# Nanobody replacements against a GFA family protein

A tryptophan on a strand marks this site on a GFA family protein from Alphaproteobacteria, with leucines and charged residues nearby. All structures and binding outcomes here come from computation rather than measurement.

Target: MSELQLDGGCLCGAVRFECRSKVLNAYKCHCRECQQSSGGGFMGVMWVHDRGFRFVKGEPKFHMSVPSAGRELHRGFCADCGATVIVRNTAAKGLLFIVPSALDDPSVFAPRMEIWTGRAYGWDLIDATTPTFEGQPSDQEMLSFATF

Starting nanobody: EVQLVESGGGLVQAGDSLRLSCTASGRTFRLPARAWFRQAPGKEREFVSVIYLLSGYTDYADSVRGRFSISADSAKNTVYLQMNSLKPEDTAVYYCAVTNRLYIFDPDDEDEYDHWGQGTQVTVSS

The predicted pose of the binder on its target:
């Protein structure tokens, strides 16, 4: 897979980033935290190389949570406008998660699966052509969709 | 069942270099992290280095940082440990270890790894 230019930022422009990376994985997550933090029925997630990413204007604030399995998630949002731009998982060494809605060109987002669909609301349609998981996929299931 | 075969060990002089290889075969899961550990005679097995294949992230024990380098060849299902500026205290059996888990919380912890090789001897004479 060739690298992409994945630049973006928050709604108000106070936080901007540049990123050059392959897209290592991509999915929609319908879990409750993703619903609440995005404000929609799901959050899009794109895995990229952390080393290919940098903030070029401002910095987000981070909210830390420990969902299931004891993994620390740090959701980065603009303190001025509230837009979520990235997520970090402290156990996922060398990876960074970009929220596709923060991209200047979000059309590059191509979800490979939808996870936690058991939490999806009836008004939030699931793409029947995309692999789905009612909860958290197993580690090997997640890895089967990743680009190495 | 996963089979790990280490190779590249041997007897060398202090200051020399060696490259170890570890090839995974058999019915394999995706093995996103590969590590090297070593055990000197009469000592406990200790962490040497880890590579996370998905991200390319690497880490090293302080005793080898700057001298050893871990890398991988995904097409050959092989991880390498390049050992430069070898010292007599690097003498040990070197073991390859892998996990089929997506995340490793503590790469120094042997319990994080699901499969181990038989080891290859490295002897560094003064």
């Amino acid at each position: 897979m060739s690298e992409l230019q994945l630049d973006g930022g928050c709604l108000c422009g106070a936080v901007r980033f540049e990123c050059r990376s392959k897209v290592l994985n991509a999915y929609k997550c319908h879990c409750r935290e993703c619903q609440q933090s995005s404000g929609g029925g799901f959050m899009g997630v794109m895995w990229v190389h952390d080393r290919g990413f940098r903030f070029v204007k401002g910095e987000p604030k981070f909210h830390m949570s420990v969902p299931s399995a004891g993994r620390e998630l740090h959701r980065g949002f603009c303190a001025d406008c509230g837009a979520t731009v990235i997520v970090r998982n402290t156990a996922a060494k060398g990876l960074l998660f970009i929220v596709p809605s923060a991209l200047d060109d979000p059309s590059v987002f191509a979800p490979r699966m939808e996870i936690w669909t058991g939490r999806a609301y009836g008004w939030d349609l699931i793409d029947a052509t995309t692999p789905t998981f009612e909860g958290q996929p197993s580690d090997q299931e997640m890895l089967s969709f990743a680009t190495f | 069942e996963v089979q790990l075969v280490e190779s590249g060990g041997g007897l060398v002089q202090a200051g020399d270099s060696l490259r170890l290889s570890c090839t995974a075969s058999g019915r394999t899961f995706r093995l996103p992290a590969r590590a090297w550990f070593r055990q000197a005679p009469g000592k406990e097995r200790e962490f040497v280095s880890v590579i996370y294949l998905l991200s390319g992230y690497t880490d090293y024990a302080d005793s080898v940082r700057g001298r050893f380098s871990i890398s991988a060849d995904s097409a050959k299902n092989t991880v390498y440990l390049q050992m430069n500026s070898l010292k007599p205290e690097d003498t040990a059996v070197y073991y390859c270890a892998v996990t089929n888990r997506l995340y490793i919380f503590d790469p120094d912890d042997e319990d994080e790894y699901d499969h181990w090789g038989q080891g290859t001897q490295v002897t560094v004479s003064s």

Numbering runs sequentially along each chain, not by an antibody scheme. Every replacement is in the nanobody, and each trial is compared with the parent sequence, the best design so far.

## Trial 1: p.Leu53Tyr/p.Leu54Arg/p.Ser55Tyr/p.Tyr57Leu

Q: In CDR2, Leu53 touches target Phe148, and Leu54 lies against Leu24, Trp47, Leu95, Ala146 and Phe148. Ser55 hydrogen-bonds to target His49, Arg51 and Lys93, while Tyr57 covers Lys93 and Gly94. What follows from replacing all four?

A: The predicted effect is strongly negative, and no reliable pose emerges. Arginine may bring charge into a hydrophobic patch, and tyrosine may crowd serine's place.

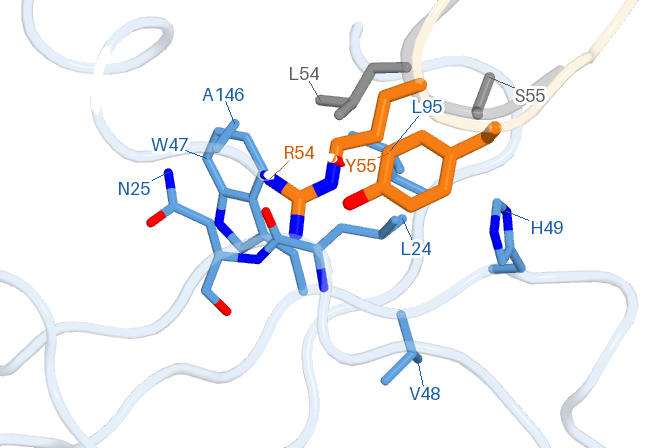
Replacements p.Ser55Tyr/p.Leu54Arg are overlaid on the parent pose near Trp47, His49 and Leu95, with old side chains gray, new ones orange and target residues blue. In every panel, a dashed line is a polar contact in that particular model; the text follows the consensus of the predictions, so the two can differ.

## Trial 2: p.Arg101Lys/p.Tyr103Phe

Q: In CDR3, Arg101 grazes target Asp139. Tyr103 contacts target Arg71, Ala91 and Ala92 and hydrogen-bonds to Asn89. How do lysine and phenylalanine compare?

A: The modelled interaction gets stronger, and both are carried forward. Phe103 gives up the hydrogen bond and settles against target Trp47, Ala91, Ala92 and Leu95, while Lys101 stays peripheral. A nonpolar ring probably suits this patch, though neither replacement is tested alone.

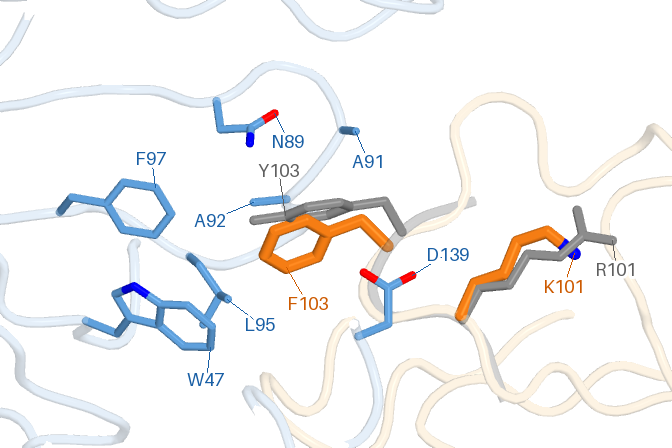
Replacements p.Tyr103Phe/p.Arg101Lys appear with target Trp47, Ala92, Leu95 and Asp139.

## Trial 3: p.Leu53Pro/p.Ser55Asp/p.Tyr57Thr/p.Phe105Lys

Q: Leu53, Ser55 and Tyr57 meet target Phe148, His49, Arg51 and Lys93 through Leu95, while Phe105 brushes Gly70, Ala91 and Lys93. What does this set do?

A: It is predicted to weaken binding greatly, leaving the pose uncertain. Proline may distort CDR2, and aspartate may fit poorly where serine bonds to the target backbone.

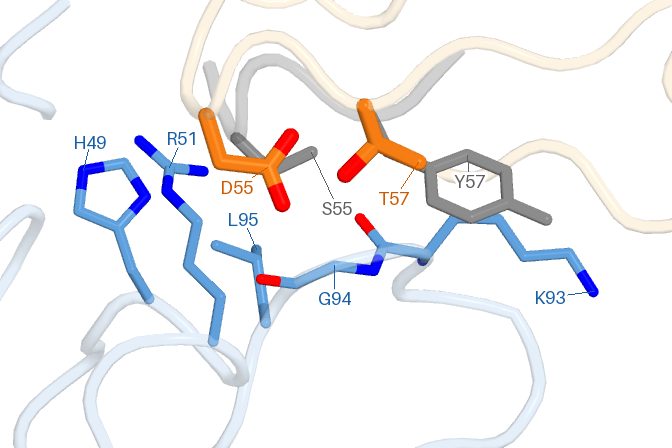
Replacements p.Ser55Asp/p.Tyr57Thr are overlaid on the parent pose beside target His49, Arg51 and Lys93.

## Trial 4: p.Phe29Tyr/p.Pro32Arg/p.Tyr57Phe/p.Phe103Tyr

Q: CDR1 residues Phe29 and Pro32 touch target Gln140 and Leu143. Tyr57 covers target Lys93, and Phe103 meets Trp47. What is the effect?

A: The modelled interaction gets much weaker, with no dependable pose. The starting design docks with Tyr103, so suspicion falls elsewhere, perhaps on a bulky, charged arginine beside target Leu143.

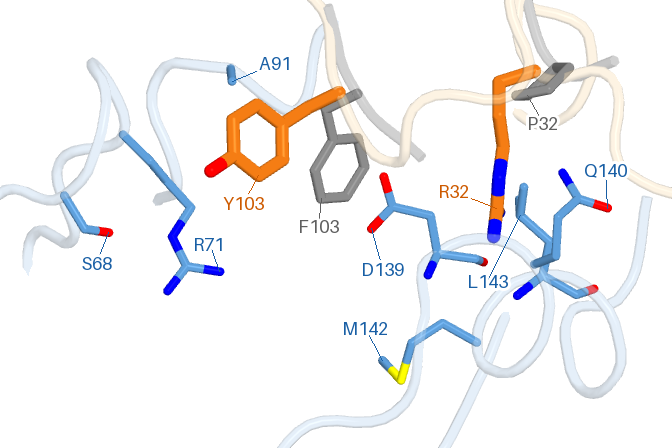
Replacements p.Phe103Tyr/p.Pro32Arg are overlaid on the parent pose near target Arg71, Ala91 and Leu143.

## Trial 5: p.Arg30Ser/p.Tyr52Arg/p.Leu102Asp

Q: Arg30 contacts target Gln140, Leu143 and Phe148, and Tyr52 touches Lys93. Leu102 nestles among target Trp47, Asp139, Met142 and Leu143. How does the variant fare?

A: The predicted effect is sharply negative, and no pose can be trusted. Like charges may repel, with Asp102 facing target Asp139 and Arg52 facing target Lys93.

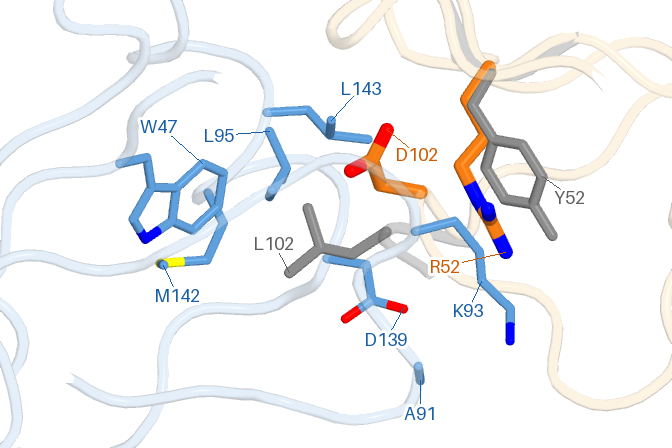
Replacements p.Leu102Asp/p.Tyr52Arg are overlaid on the parent pose near target Trp47, Lys93 and Asp139.

## Trial 6: p.Phe29Leu/p.Phe103Ile/p.Phe105Gly

Q: These phenylalanines respectively touch target Gln140, rest in the Trp47 patch and skim Ala91. What happens with smaller residues?

A: The modelled interaction gets weaker. Leu29 retains target Gln140 and Gly105 grazes Arg71. Ile103 gains contact and a backbone hydrogen bond with target Arg71 but loses Trp47 and Leu95, suggesting insufficient reach.

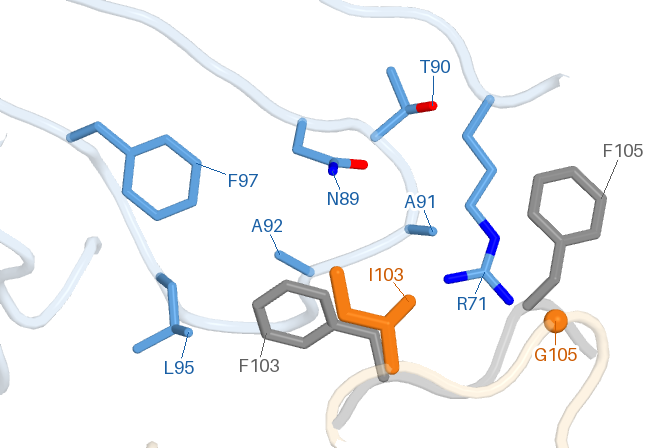
Replacements p.Phe103Ile/p.Phe105Gly appear with target Arg71, Ala91 and Leu95.

## Trial 7: p.Leu54Pro/p.Phe103Met

Q: Leu54 and Phe103 both touch target Trp47, and Leu54 also meets Phe148. What do proline and methionine bring?

A: The pair is predicted to weaken binding severely, with no convincing pose. Proline may bend CDR2, and flexible methionine lacks a ring's flat face. Either could be responsible.

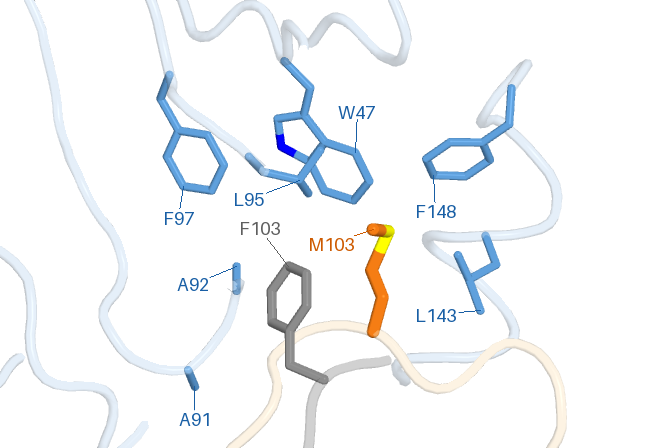
Replacement p.Phe103Met is overlaid on the parent pose near target Trp47, Ala92 and Leu95.

## Trial 8: p.Phe29Met/p.Phe103Ile

Q: Phe29 rests on target Gln140, and Phe103 on Trp47, Ala91, Ala92 and Leu95. How does this pairing perform?

A: The predicted effect is strongly negative. Met29 hardly reaches target Gln140, and Ile103 keeps only Ala91. Leu54 gains target Leu24, but Leu102 loses Met142. As in trial 6, isoleucine seems to underfill the patch.

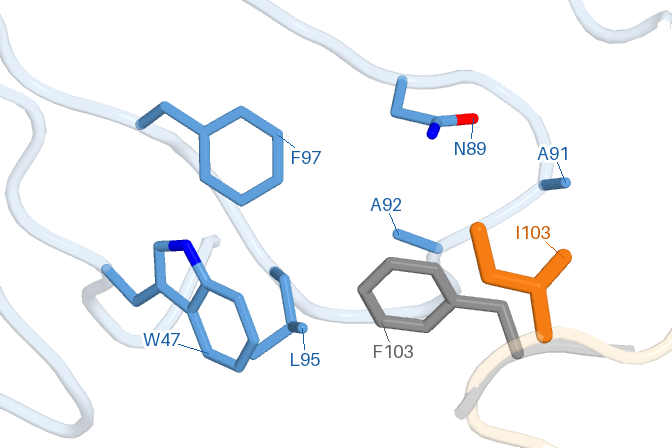
Replacement p.Phe103Ile appears with target Trp47, Ala91 and Leu95.

## Trial 9: p.Leu54Phe/p.Asn100Arg

Q: Leu54 contacts target Trp47 and Phe148, and the Asn100 backbone hydrogen-bonds to Gln140. What do larger side chains do?

A: The modelled interaction gets weaker. Phe54 keeps both partners and adds target Leu95, and Arg100 preserves the bond, so the contacts leave the decline unexplained.

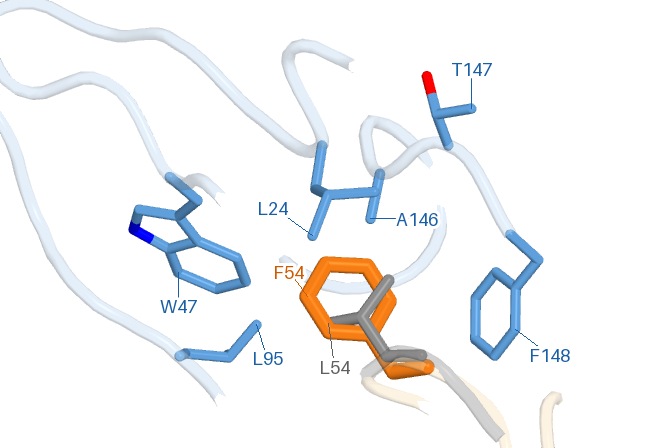
Replacement p.Leu54Phe appears with target Trp47, Leu95 and Phe148.

## Trial 10: p.Tyr52Phe/p.Gly56Glu/p.Phe105Glu

Q: Tyr52 leans on target Lys93, Gly56 has no lasting partner, and Phe105 skims Gly70, Ala91 and Lys93. What is predicted?

A: The effect is positive, and all three enter the parent sequence. Phe52 retains target Lys93, while Glu56 touches His49 and forms a salt bridge with Arg51. Glu105 contacts target Ala91 and bonds through its backbone to Lys93, and Ile104 gains a backbone bond to Ala91. Acidic residues plausibly complement this basic edge, outweighing lost contacts with target Gln140, Met142 and Leu95.

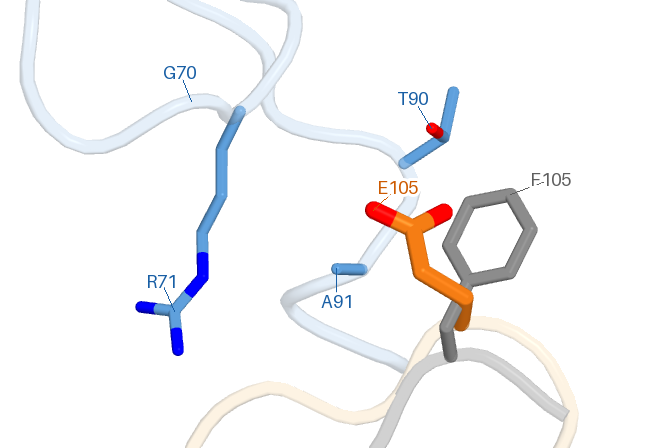
Replacement p.Phe105Glu appears with target Arg71, Thr90 and Ala91.

## Trial 11: p.Tyr57Thr/p.Phe103Asp/p.Glu105Gln

Q: Tyr57 covers target Lys93 and Gly94, Phe103 spans Trp47 to Arg71, and Glu105 holds Ala91 and Lys93. How do these polar replacements fare?

A: They are predicted to weaken binding substantially. Asp103 forms a salt bridge with target Arg71 and a hydrogen bond with Asn89 but abandons Trp47. Thr57 and Gln105 make only faint contact. The new polar bonds apparently cannot repay the lost packing.

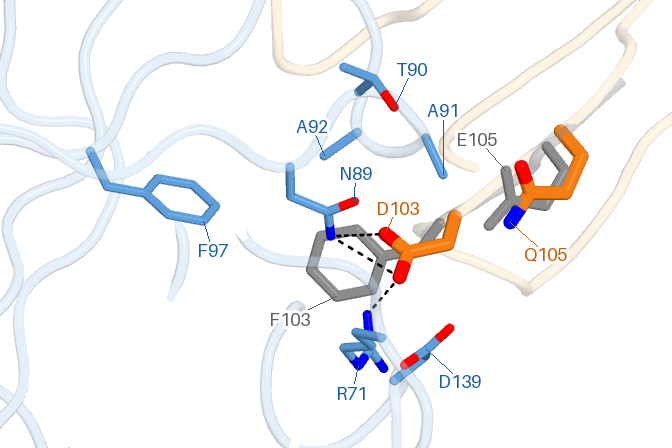
Replacements p.Phe103Asp/p.Glu105Gln appear with target Arg71, Asn89 and Ala91.

## Trial 12: p.Pro32Ala/p.Arg34Met/p.Asn100Ser/p.Asp106Ser

Q: Pro32 touches target Leu143 and Asn100 bonds to Gln140, while Arg34 and Asp106 lack steady partners. What results?

A: The modelled interaction gets stronger, and all four are kept. Ser100 preserves the backbone bond, Ala32 only brushes target Leu143, and Met34 and Ser106 stay off the interface. Glu56 loses target His49. These contacts do not explain the gain.

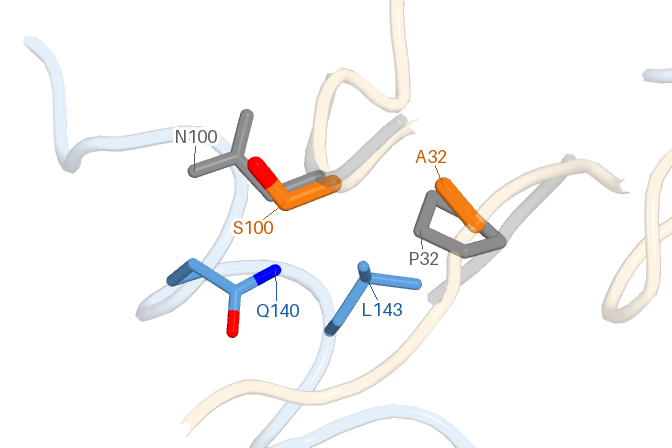
Replacements p.Asn100Ser/p.Pro32Ala appear with target Gln140 and Leu143.

## Trial 13: p.Leu53Tyr/p.Ser55Trp

Q: Leu53 grazes target Phe148, and Ser55 bonds to His49, Arg51 and Lys93. What do two aromatic residues do here?

A: The predicted effect is strongly negative. Tyr53 finds no steady partner. Trp55 reaches target Phe148 but loses the Arg51 bond, and neighboring Leu54 leaves target Leu24 and Trp47. The added bulk probably displaces CDR2.

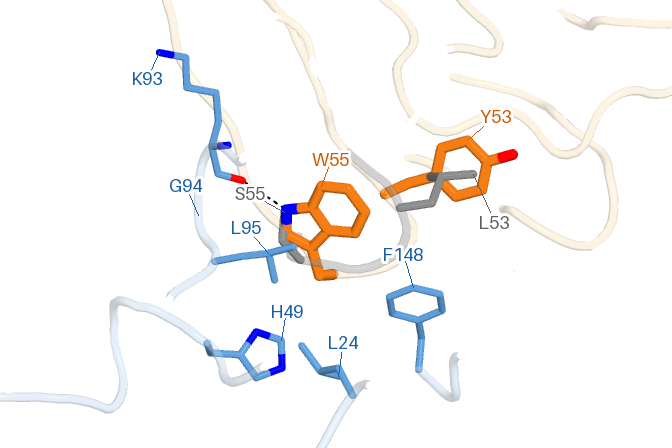
Replacements p.Ser55Trp/p.Leu53Tyr appear with target His49, Lys93 and Phe148.

## Trial 14: p.Arg30Lys/p.Ile104Glu/p.Glu105Phe

Q: Arg30 holds target Gln140, Leu143 and Phe148. Ile104 bonds to the target's Ala91 backbone, and Glu105 to Thr90, Ala91 and Lys93. Which way does the prediction move?

A: The modelled interaction gets weaker. Lys30 retains only target Leu143, and Phe105 loses steady contact. Glu104 trades the Ala91 bond for a hydrogen bond to target Ser68 and a salt bridge with Arg71, which seemingly cannot offset the losses.

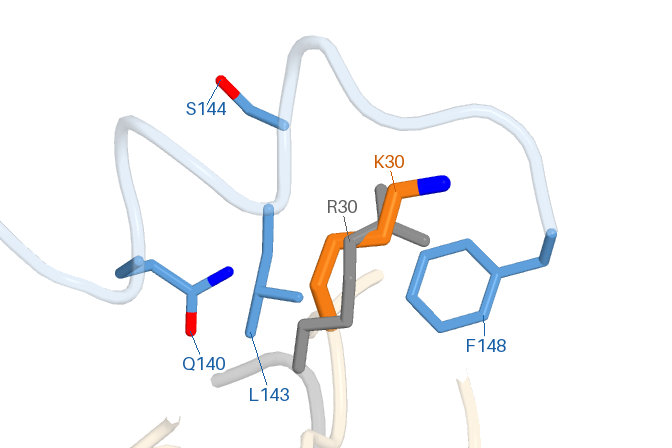
Replacement p.Arg30Lys appears with target Gln140, Leu143 and Phe148.

## Trial 15: p.Phe29Gly/p.Leu102His

Q: Phe29 skims target Gln140, while Leu102 lies against Trp47, Asp139 and Leu143. What do glycine and histidine do?

A: They are predicted to weaken binding greatly, and no credible pose remains. Like aspartate earlier, polar histidine may be a poor match for leucine's largely hydrophobic surroundings, though glycine could also loosen CDR1.

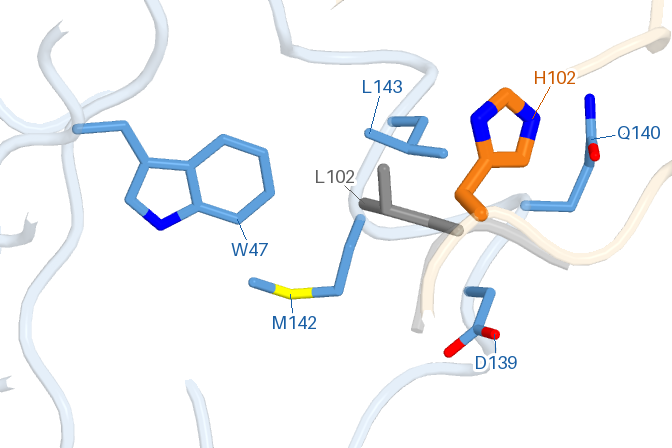
Replacement p.Leu102His is overlaid on the parent pose near target Trp47, Asp139 and Leu143.

## What the target wants

The best design comes from trial 12 and includes the replacements from trials 2 and 10. Its interface is confidently modelled, and its predicted binding is far stronger than the starting nanobody's.

Final nanobody: EVQLVESGGGLVQAGDSLRLSCTASGRTFRLAAMAWFRQAPGKEREFVSVIFLLSEYTDYADSVRGRFSISADSAKNTVYLQMNSLKPEDTAVYYCAVTSKLFIESPDDEDEYDHWGQGTQVTVSS

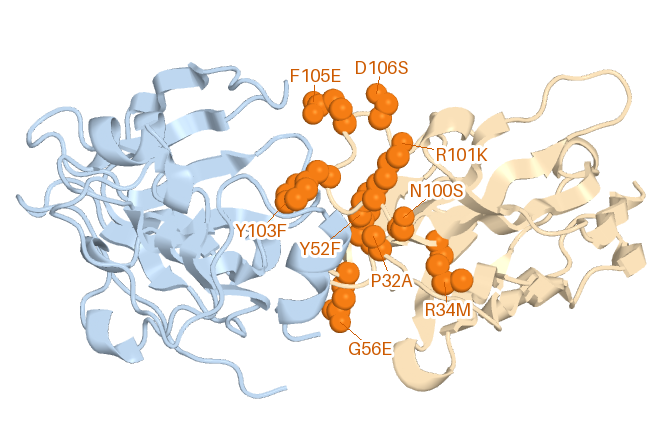
The final complex shows the target in pale blue and the nanobody in pale orange, with side chains that differ from the start as orange spheres.

The predictions favor hydrophobic packing around target Trp47, supplied by nanobody Leu54, Leu102 and the ring of Phe103. They favor a small serine at nanobody position 55, bonded to target His49, Arg51 and Lys93, and aromatic residues at 52 and 57 against target Lys93.

At the edges, the preferred design pairs Glu56 with target Arg51, bonds Ile104 and Glu105 to the target loop from Thr90 to Lys93, and lays Arg30 across target Leu143 and Phe148. The backbones of Arg30 and Ser100 hold target Gln140.

Since replacements are tested in groups, individual preferences remain inferences. The predictions disfavor proline in CDR2, bulk at nanobody position 55, polar residues at 102, nonaromatic residues at 103, and salt bridges to target Arg71 gained at the cost of existing packing or backbone bonds.